A minibinder for a DUF2442 domain-containing protein, explored by side-chain replacement

The target is a DUF2442 domain-containing protein from a Saprospiraceae bacterium; the sequence used may be one domain of it.

Target sequence: MEILDIPKITSASFKGDIFIILADGNKYSWNVKDLSNSLLNASESDRNNFIISPSGYGIHWPTIDEDISLTGLLNNMKQGV

Starting binder, a 76-residue minibinder: SAFEEMVKIFLEITKEDFGEAYKNKKLRKIIDKVQWEFEMKALKIEKELEKLSEEEMEKLARELIIEILEEVIKRQ

This is the structural model for those sequences.
């Protein structure tokens, strides 16, 4: 089986409106406005209330019912901060 | 692990069958929700997955994706 080379997320955080992840030793970032209106409009508390999925390939925000996969992030973002 | 294999199968199916859907913001959100639910279901049945061949895992993965997709779309 050949391989999806999607890195696994090990940590996630926000710095202002910049969403930052660490995956397989690499740092990726996105402006929240480019990701999700739900996240953009969410309180700081709701934004920080997320769960990295068991596989490390997705992030779930239970209090705002938002899900973002690393596949989605990599397909929609070509550059970091 | 069998769980990790199931998730890799999901990602491969998504790449091949849903690649164009990721260009659409609404469809992308649906697929990302399906992924979360798929992981939850796959983790819950991990012991049963250990008994399956690769072909059986792929068949089950496709069935689960369809089932979850129908549930997610119903909530839209």
């Amino acid at each position: 089986m050949e391989i999806l080379d999607i890195p696994k997320i090990t940590s996630a955080s926000f710095k202002g409106d910049i969403f930052i992840i660490l995956a397989d030793g690499n740092k990726y970032s996105w402006n929240v406005k480019d990701l999700s209106n739900s996240l953009l409009n969410a309180s700081e508390s709701d934004r920080n209330n997320f769960i990295i999925s068991p596989s490390g390939y997705g992030i779930h925000w239970p209090t705002i019912d938002e899900d973002i996969s690393l596949t989605g992030l990599l397909n929609n973002m070509k550059q970091g901060v | 692990s069998a769980f990790e294999e199931m998730v890799k199968i999901f990602l491969e199916i998504t790449k091949e069958d849903f690649g164009e859907a990721y260009k659409n913001k609404k469809l992308r959100k649906i697929i990302d929700k399906v992924q979360w639910e798929f992981e939850m279901k796959a983790l819950k049945i991990e012991k049963e997955l250990e008994k399956l061949s690769e072909e059986e895992m792929e068949k089950l993965a496709r069935e689960l994706i369809i089932e979850i997709l129908e549930e997610v779309i119903k909530r839209q």

The structures described here, and every change in binding, were computed; nothing was measured in the laboratory.

In this model, leucine in place of Lys33 appeared to leave the binder worse at binding the target. Lys33 sits on the binder's second helix, where it formed salt bridges with the target's Asp65 and Asp67 and a hydrogen bond to the backbone of Asp65. Leucine kept only the packing against Asp67. The likely reason is charge: a greasy side chain cannot answer two acids. The starting design remained the current lead.

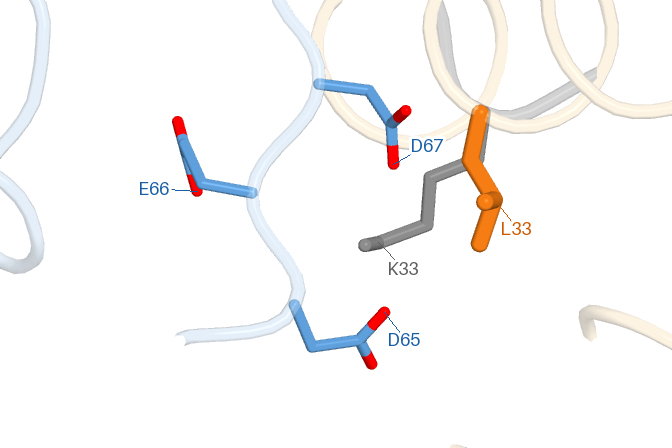
Leucine (orange) in place of the binder's Lys33 (gray), with the target's Asp65, Glu66 and Asp67 in blue. The close-ups each come from a single predicted structure, whose polar contacts are dashed; the description keeps to bonds found in a majority of the models.

Binding was then evaluated for methionine in place of Leu52, which was predicted neither to help nor to hurt. This residue lies in a loop of the binder, and neither the leucine nor the methionine made any steady contact with the target. Swapping one flexible hydrophobic side chain for another, away from the interface, would be expected to matter little. The replacement was not carried forward.

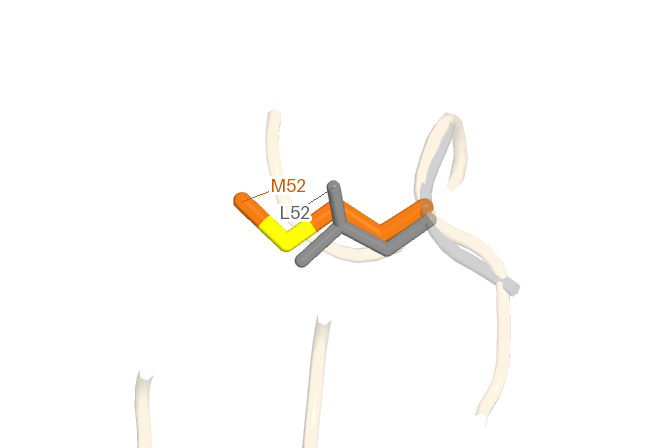
Methionine in place of the binder's Leu52, with no target residue close enough to be drawn.

Relative to the current lead, a double mutant with serine in place of Lys29 and leucine in place of Glu39 was predicted to weaken the association with the target by a large margin. Both residues are on the second helix. Lys29 had paired with the target's Glu66, while Glu39 had hydrogen-bonded to Ser53 and Ser55 and packed on Ser55. The model no longer found a reliable placement for the mutant. Both edits removed a charged side chain that had a polar partner, which may be the cause, but the pair cannot show which loss mattered more. The lead was unchanged.

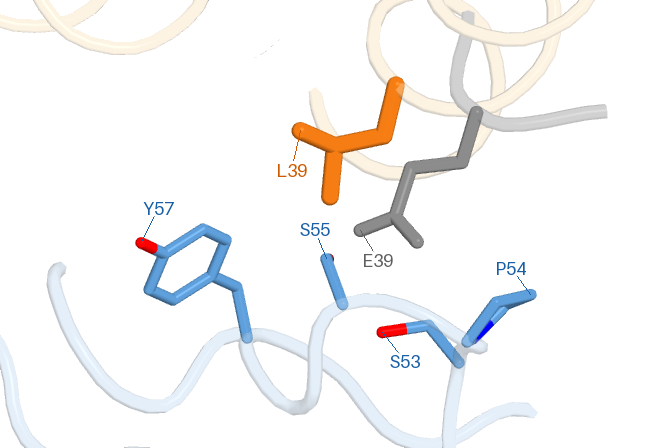
Leucine in place of the binder's Glu39, with the target's Ser53, Pro54, Ser55 and Tyr57.

In this model, tyrosine in place of Leu11 appeared to leave the binder worse at binding the target. Leu11, on the first helix, had packed on the target's Tyr57. The new tyrosine touched more of the target, reaching Ile6 and Thr71 as well, yet the prediction still fell, so the contact list does not account for the result. One possibility is that the larger, partly polar ring was harder to accommodate there. Leu11 stayed.

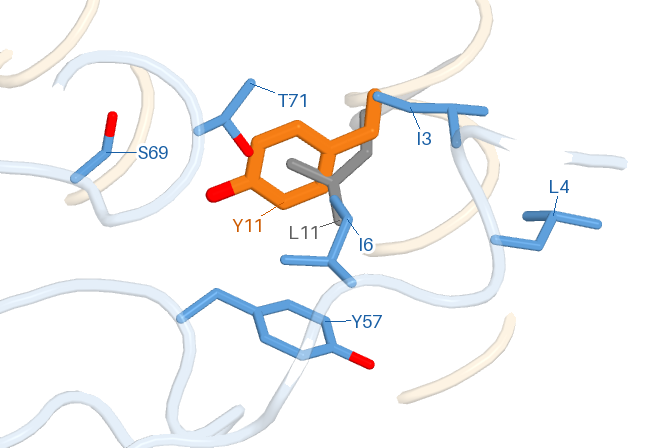
Tyrosine in place of the binder's Leu11, with the target's Ile3, Leu4, Ile6, Tyr57, Ser69 and Thr71.

Binding was evaluated for phenylalanine in place of Lys33, which was predicted to hurt. The ring only grazed the target's Asp67, and the salt bridges to Asp65 and Asp67 were gone. Elsewhere the binder's Glu12 and Lys15 picked up packing on the target's Met1 and Leu4, without making up the difference. As with leucine at this position, the simplest inference is that the target's acids were left without a positive partner. Lys33 was kept.

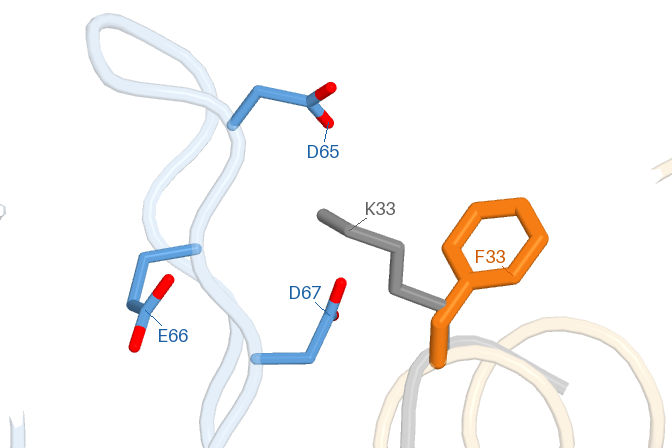
Phenylalanine in place of the binder's Lys33, with the target's Asp65, Glu66 and Asp67.

Relative to the current lead, lysine in place of Val7 was predicted to weaken the association with the target greatly. Val7 is on the first helix and had packed on the target's Ser55 and Tyr57. With lysine there, the model could not place the binder dependably. A long, charged side chain probably suits this close, largely nonpolar contact poorly. Val7 was retained.

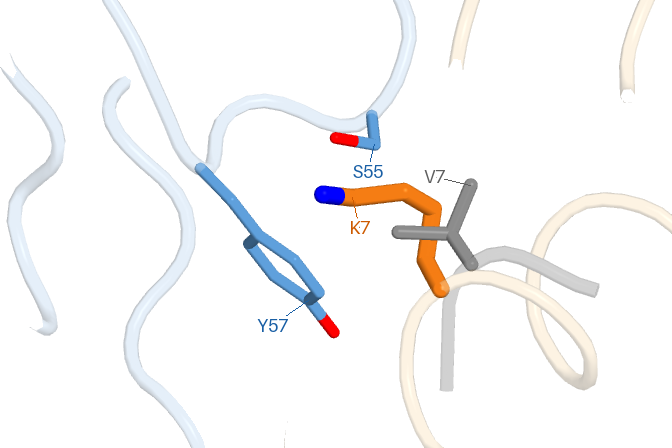
Lysine in place of the binder's Val7, with the target's Ser55 and Tyr57.

In this model, isoleucine in place of Asp32 appeared to leave the binder far worse at binding the target. Asp32, on the second helix, had packed on the target's Asp67, Ile68 and Ser69 and hydrogen-bonded to Ser69, both side chain and backbone. Isoleucine kept the packing but lost the hydrogen bonds. The binder also shifted on the target, and Lys29 gave up its salt bridge with Glu66 for a hydrogen bond to the backbone of Asp65. The result may therefore reflect the wider rearrangement as much as the lost hydrogen bonds. The mutant was set aside.

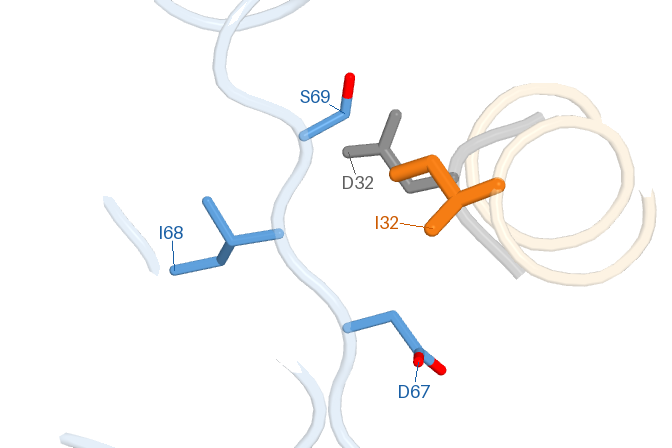
Isoleucine in place of the binder's Asp32, with the target's Asp67, Ile68 and Ser69.

Binding was evaluated for tyrosine in place of the binder's own Lys8, which was predicted neither to help nor to hurt. On the first helix, this lysine had only brushed the target's Leu4. Tyrosine packed on Ile3 and Leu4 and hydrogen-bonded to the backbone of Met1, while Gln35 of the binder lost its hydrogen bond to the backbone of Tyr57. The gains and the loss may simply have offset each other. Lys8 stayed in the lead.

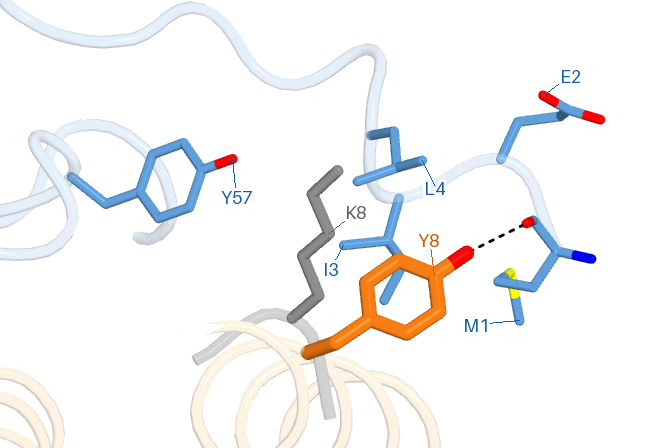
Tyrosine in place of the binder's Lys8, with the target's Met1, Glu2, Ile3, Leu4 and Tyr57.

Relative to the current lead, isoleucine in place of Leu11 was not predicted to alter the association with the target. The new side chain still packed on the target's Tyr57 and added Ile6. Nearby, the binder's Glu4 gained a hydrogen bond to Tyr57, while Glu39 lost its packing on Ser55. Isoleucine and leucine are similar in size and equally nonpolar, which probably explains the even result. Leu11 was left in place.

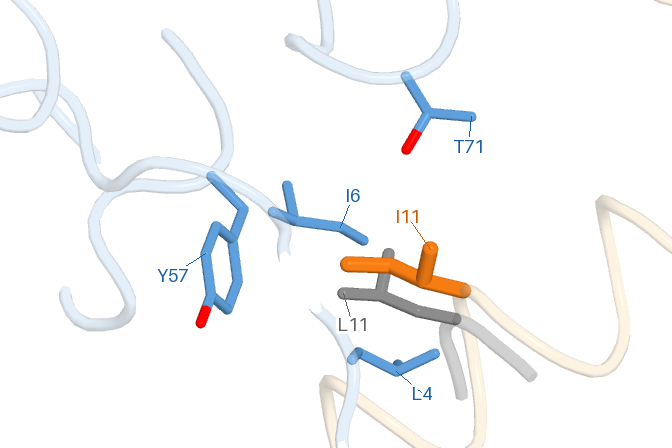
Isoleucine in place of the binder's Leu11, with the target's Leu4, Ile6, Tyr57 and Thr71.

In this model, glutamine in place of Lys15 together with leucine in place of Phe18 appeared to leave the binder no better or worse at binding the target. Both positions are on the first helix, and neither original side chain had a steady contact. The glutamine came loosely near the target's Glu2, Ile3 and Ile6; the leucine touched nothing steadily. With so little contact at stake, a neutral result is unsurprising, though opposing small effects cannot be excluded. Neither edit was adopted.

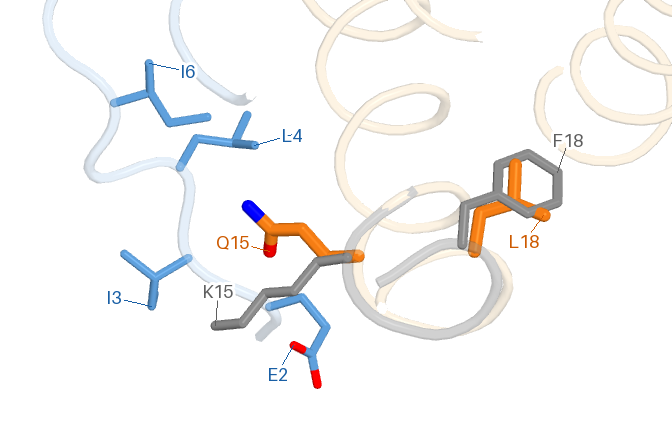
Glutamine in place of the binder's Lys15 and leucine in place of Phe18, with the target's Glu2, Ile3, Leu4 and Ile6.

Binding was evaluated for lysine in place of Glu12 combined with glutamine in place of Glu39, which was predicted to hurt. Glu12, on the first helix, had lightly touched the target's Met1; its replacement lightly touched Ile3. At position 39, glutamine kept the hydrogen bonds to Ser53 and Ser55 but lost the packing on Ser55. Both edits removed negative charge from the binder, which may have contributed, but the result cannot be assigned to either one. The lead stood.

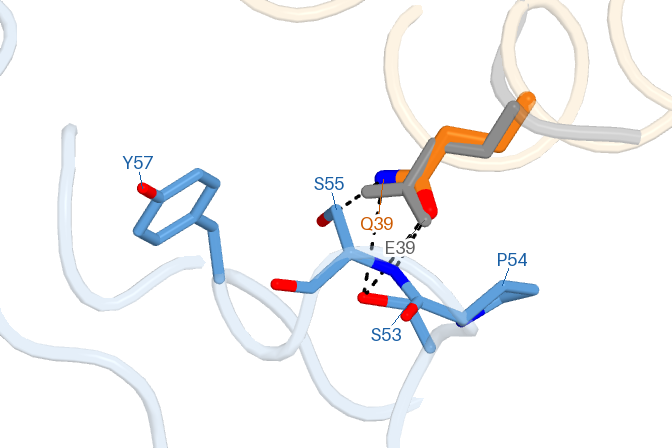
Glutamine in place of the binder's Glu39, with the target's Ser53, Pro54, Ser55 and Tyr57.

Relative to the current lead, leucine in place of Asp32 together with phenylalanine in place of Leu43 was predicted to strengthen the association with the target. Both positions are on the second helix. Leu32 kept the packing on the target's Asp67, Ile68 and Ser69 without the hydrogen bonds to Ser69, and Phe43 packed on Pro54 as Leu43 had. The binder's Phe18 now packed on Ser69 and Gly72. Removing a negative charge beside Asp67 may have helped, but isoleucine had done that too and fared far worse, so side-chain shape or the accompanying Phe43 must also matter. Both replacements were carried forward, and this mutant became the current lead.

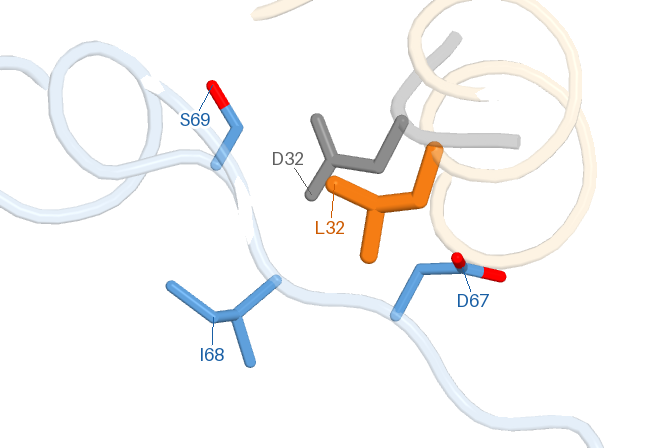
Leucine in place of the binder's Asp32, with the target's Asp67, Ile68 and Ser69.

In this model, alanine in place of Leu11 together with methionine in place of Phe43 appeared to leave the binder far worse at binding the target. In the new lead, Leu11 made only light contact with several target residues, among them Ile3, Ile6 and Tyr57, while Phe43 packed on Pro54. The mutant had no dependable placement. Both edits cut back hydrophobic bulk, a plausible cause, but they were not tested apart. Leu11 and Phe43 remained.

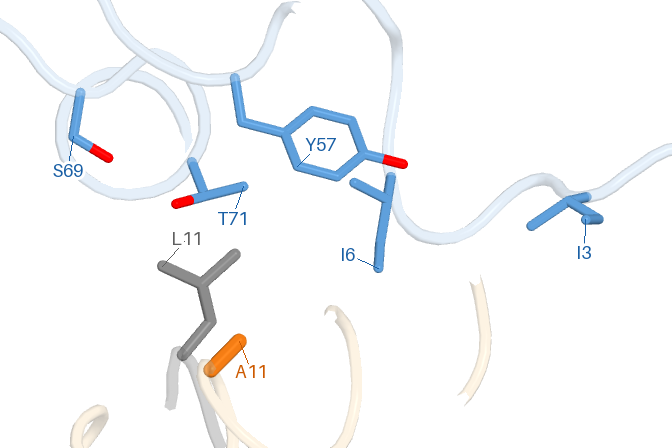
Alanine in place of the binder's Leu11, with the target's Ile3, Ile6, Tyr57, Ser69 and Thr71.

Binding was evaluated for aspartate in place of Leu32, which was predicted to hurt. This restored the original residue while leaving Phe43 in place, so it isolates position 32. The hydrogen bonds to the target's Ser69 returned, and Lys33 regained its hydrogen bond to the backbone of Asp65, but Phe18 lost its packing on Ser69 and Gly72. The polar contacts evidently did not compensate in the model, perhaps because aspartate again sat beside the target's Asp67. Leu32 was kept.

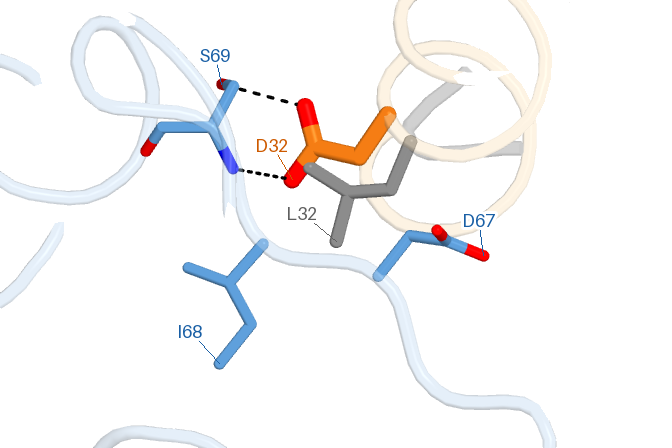
Aspartate in place of the binder's Leu32, with the target's Asp67, Ile68 and Ser69.

Relative to the current lead, proline in place of Glu12 together with tyrosine in place of Leu32 was predicted to weaken the association with the target greatly. Proline kept the packing on the target's Met1 but lost Ile3. Tyrosine held the contacts of Leu32 and added Gly72, while Phe18 lost its packing on Ser69 and Gly72. Proline commonly disrupts helices, and position 12 is within one, so that is a reasonable suspicion; the bulkier side chain at 32 could equally be involved. Neither replacement was kept.

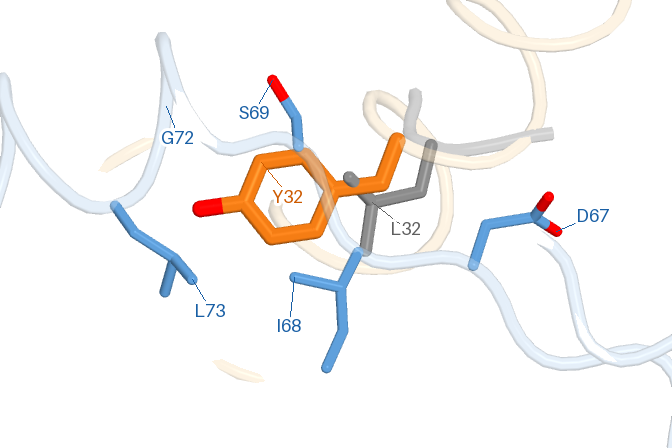
Tyrosine in place of the binder's Leu32, with the target's Asp67, Ile68, Ser69, Gly72 and Leu73.

In this model, tyrosine in place of Lys29 appeared to leave the binder far worse at binding the target. In the current lead, Lys29 formed a salt bridge with the target's Glu66 and a hydrogen bond to the backbone of Asp65. The tyrosine mutant had no trustworthy placement. Here the position was changed alone, and the likely reason is that a neutral ring cannot replace a positive charge facing an acid. Lys29 was retained.

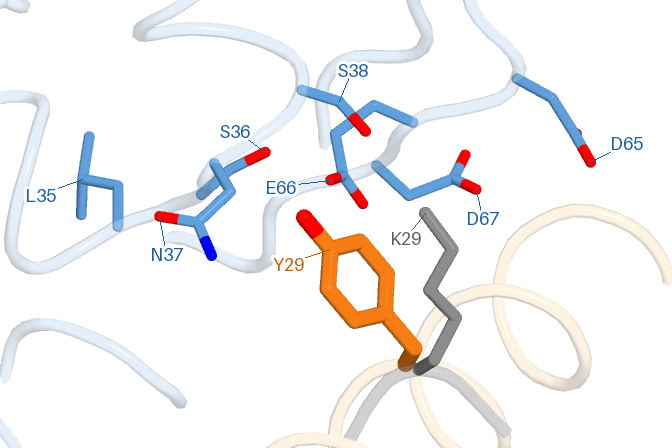
Tyrosine in place of the binder's Lys29, laid onto the earlier design's pose, with the target's Leu35, Ser36, Asn37, Ser38, Asp65, Glu66 and Asp67.

Binding was evaluated for threonine in place of Trp36, which was predicted to hurt badly. Trp36, on the second helix, had packed on the target's Ile51, Ser53 and His60. Threonine only grazed Asp67, the binder moved on the target, and Val7 lost its packing on Ser55 and Tyr57. A small, polar side chain probably could not fill the space left by a large aromatic one. Trp36 stayed.

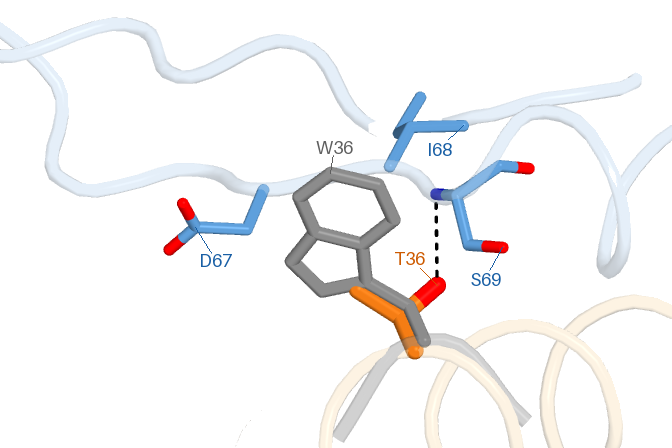
Threonine in place of the binder's Trp36, with the old binder laid onto the new pose and the target's Asp67, Ile68 and Ser69.

Relative to the current lead, glutamine in place of Lys15 was not predicted to alter the association with the target. The lysine had no steady contact, and the glutamine merely came near the target's Ile3. Exchanging one polar side chain for another at the edge of the interface appears to have cost and gained little. Lys15 remained.

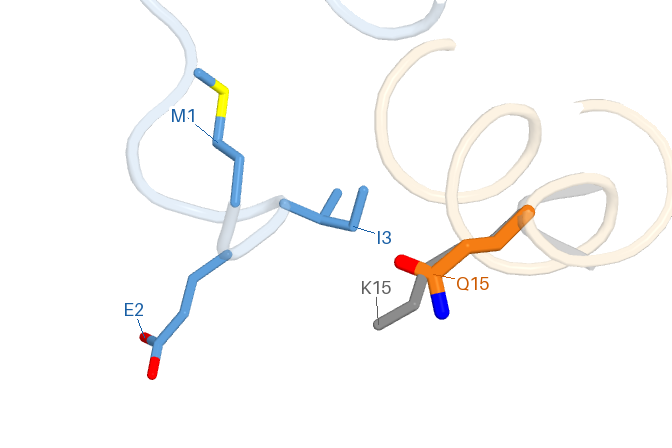
Glutamine in place of the binder's Lys15, with the target's Met1, Glu2 and Ile3.

In this model, leucine in place of Glu5 appeared to leave the binder better at binding the target. Position 5 is on the first helix, and neither the glutamate nor the leucine made steady contact with the target. The only listed change was a loss, the packing of the binder's Glu12 on Ile3. The contacts therefore do not explain the gain. Leu5 was carried forward, joining Leu32 and Phe43.

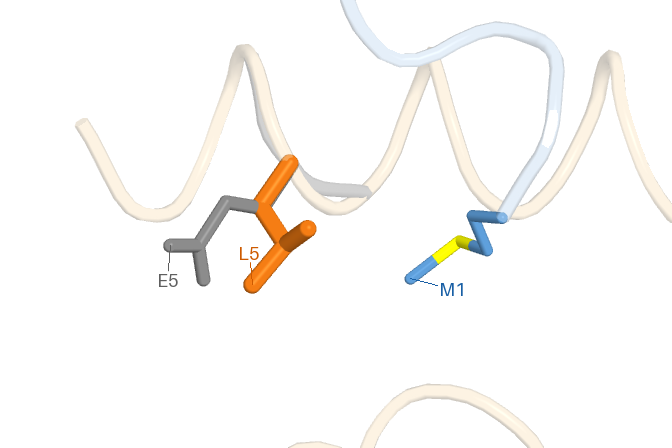
Leucine in place of the binder's Glu5, with the target's Met1.

That mutant was the best design overall, and its predicted binding was far better than that of the starting binder. It differs from the start by three replacements: leucine in place of Glu5, leucine in place of Asp32 and phenylalanine in place of Leu43.

Final binder: SAFELMVKIFLEITKEDFGEAYKNKKLRKIILKVQWEFEMKAFKIEKELEKLSEEEMEKLARELIIEILEEVIKRQ

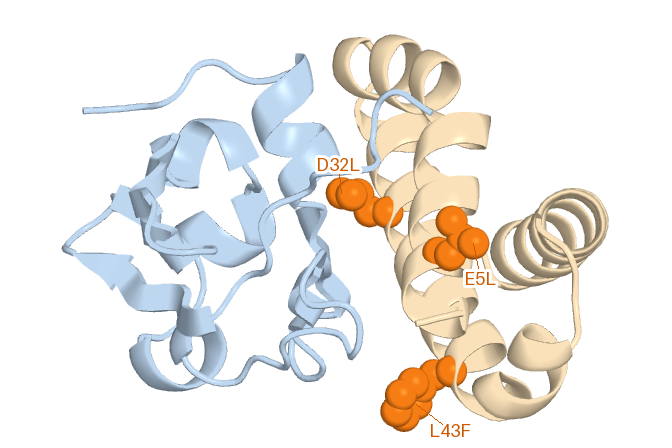
The whole final complex, with the target in pale blue, the binder in pale orange and the side chains that differ from the start as orange spheres.

The predictions favor a binder that meets this target with both charge and hydrophobic bulk. The target's acidic stretch, Asp65 to Asp67, calls for positive side chains. Lys33 was predicted to be better than leucine or phenylalanine, and Lys29 far better than tyrosine; serine at 29 also failed, though alongside a change at 39. Neutral replacements at these two positions are best avoided.

Around the target's Ile51, Ser53 and His60, the model favors a large aromatic side chain, Trp36, over a small polar one. Beside Ser55 and Tyr57, it favors a compact nonpolar residue, Val7, over lysine. Position 11 accepted leucine or isoleucine but not tyrosine; alanine there failed only in company with a change at 43.

Position 32 is the most particular. Leucine was predicted to be better than aspartate with Phe43 present. Isoleucine did far worse in the earlier background and tyrosine did far worse alongside Pro12, so being hydrophobic is not enough. Phe43 packs on the target's Pro54 in the final design, but its own contribution was never separated. Glu39 hydrogen-bonds to Ser53 and Ser55 and is worth keeping, though both of its replacements were tested only in pairs. The same caution applies to Glu12.

Positions 8, 15 and 52 tolerated the changes tried, and so offer little obvious leverage. Leu5 is a reminder that a predicted gain can arise without any new contact with the target. Phe3, Glu4, Tyr22, Gln35 and Met40 also touch the target in the final model, but they were never varied, so their importance remains an open question.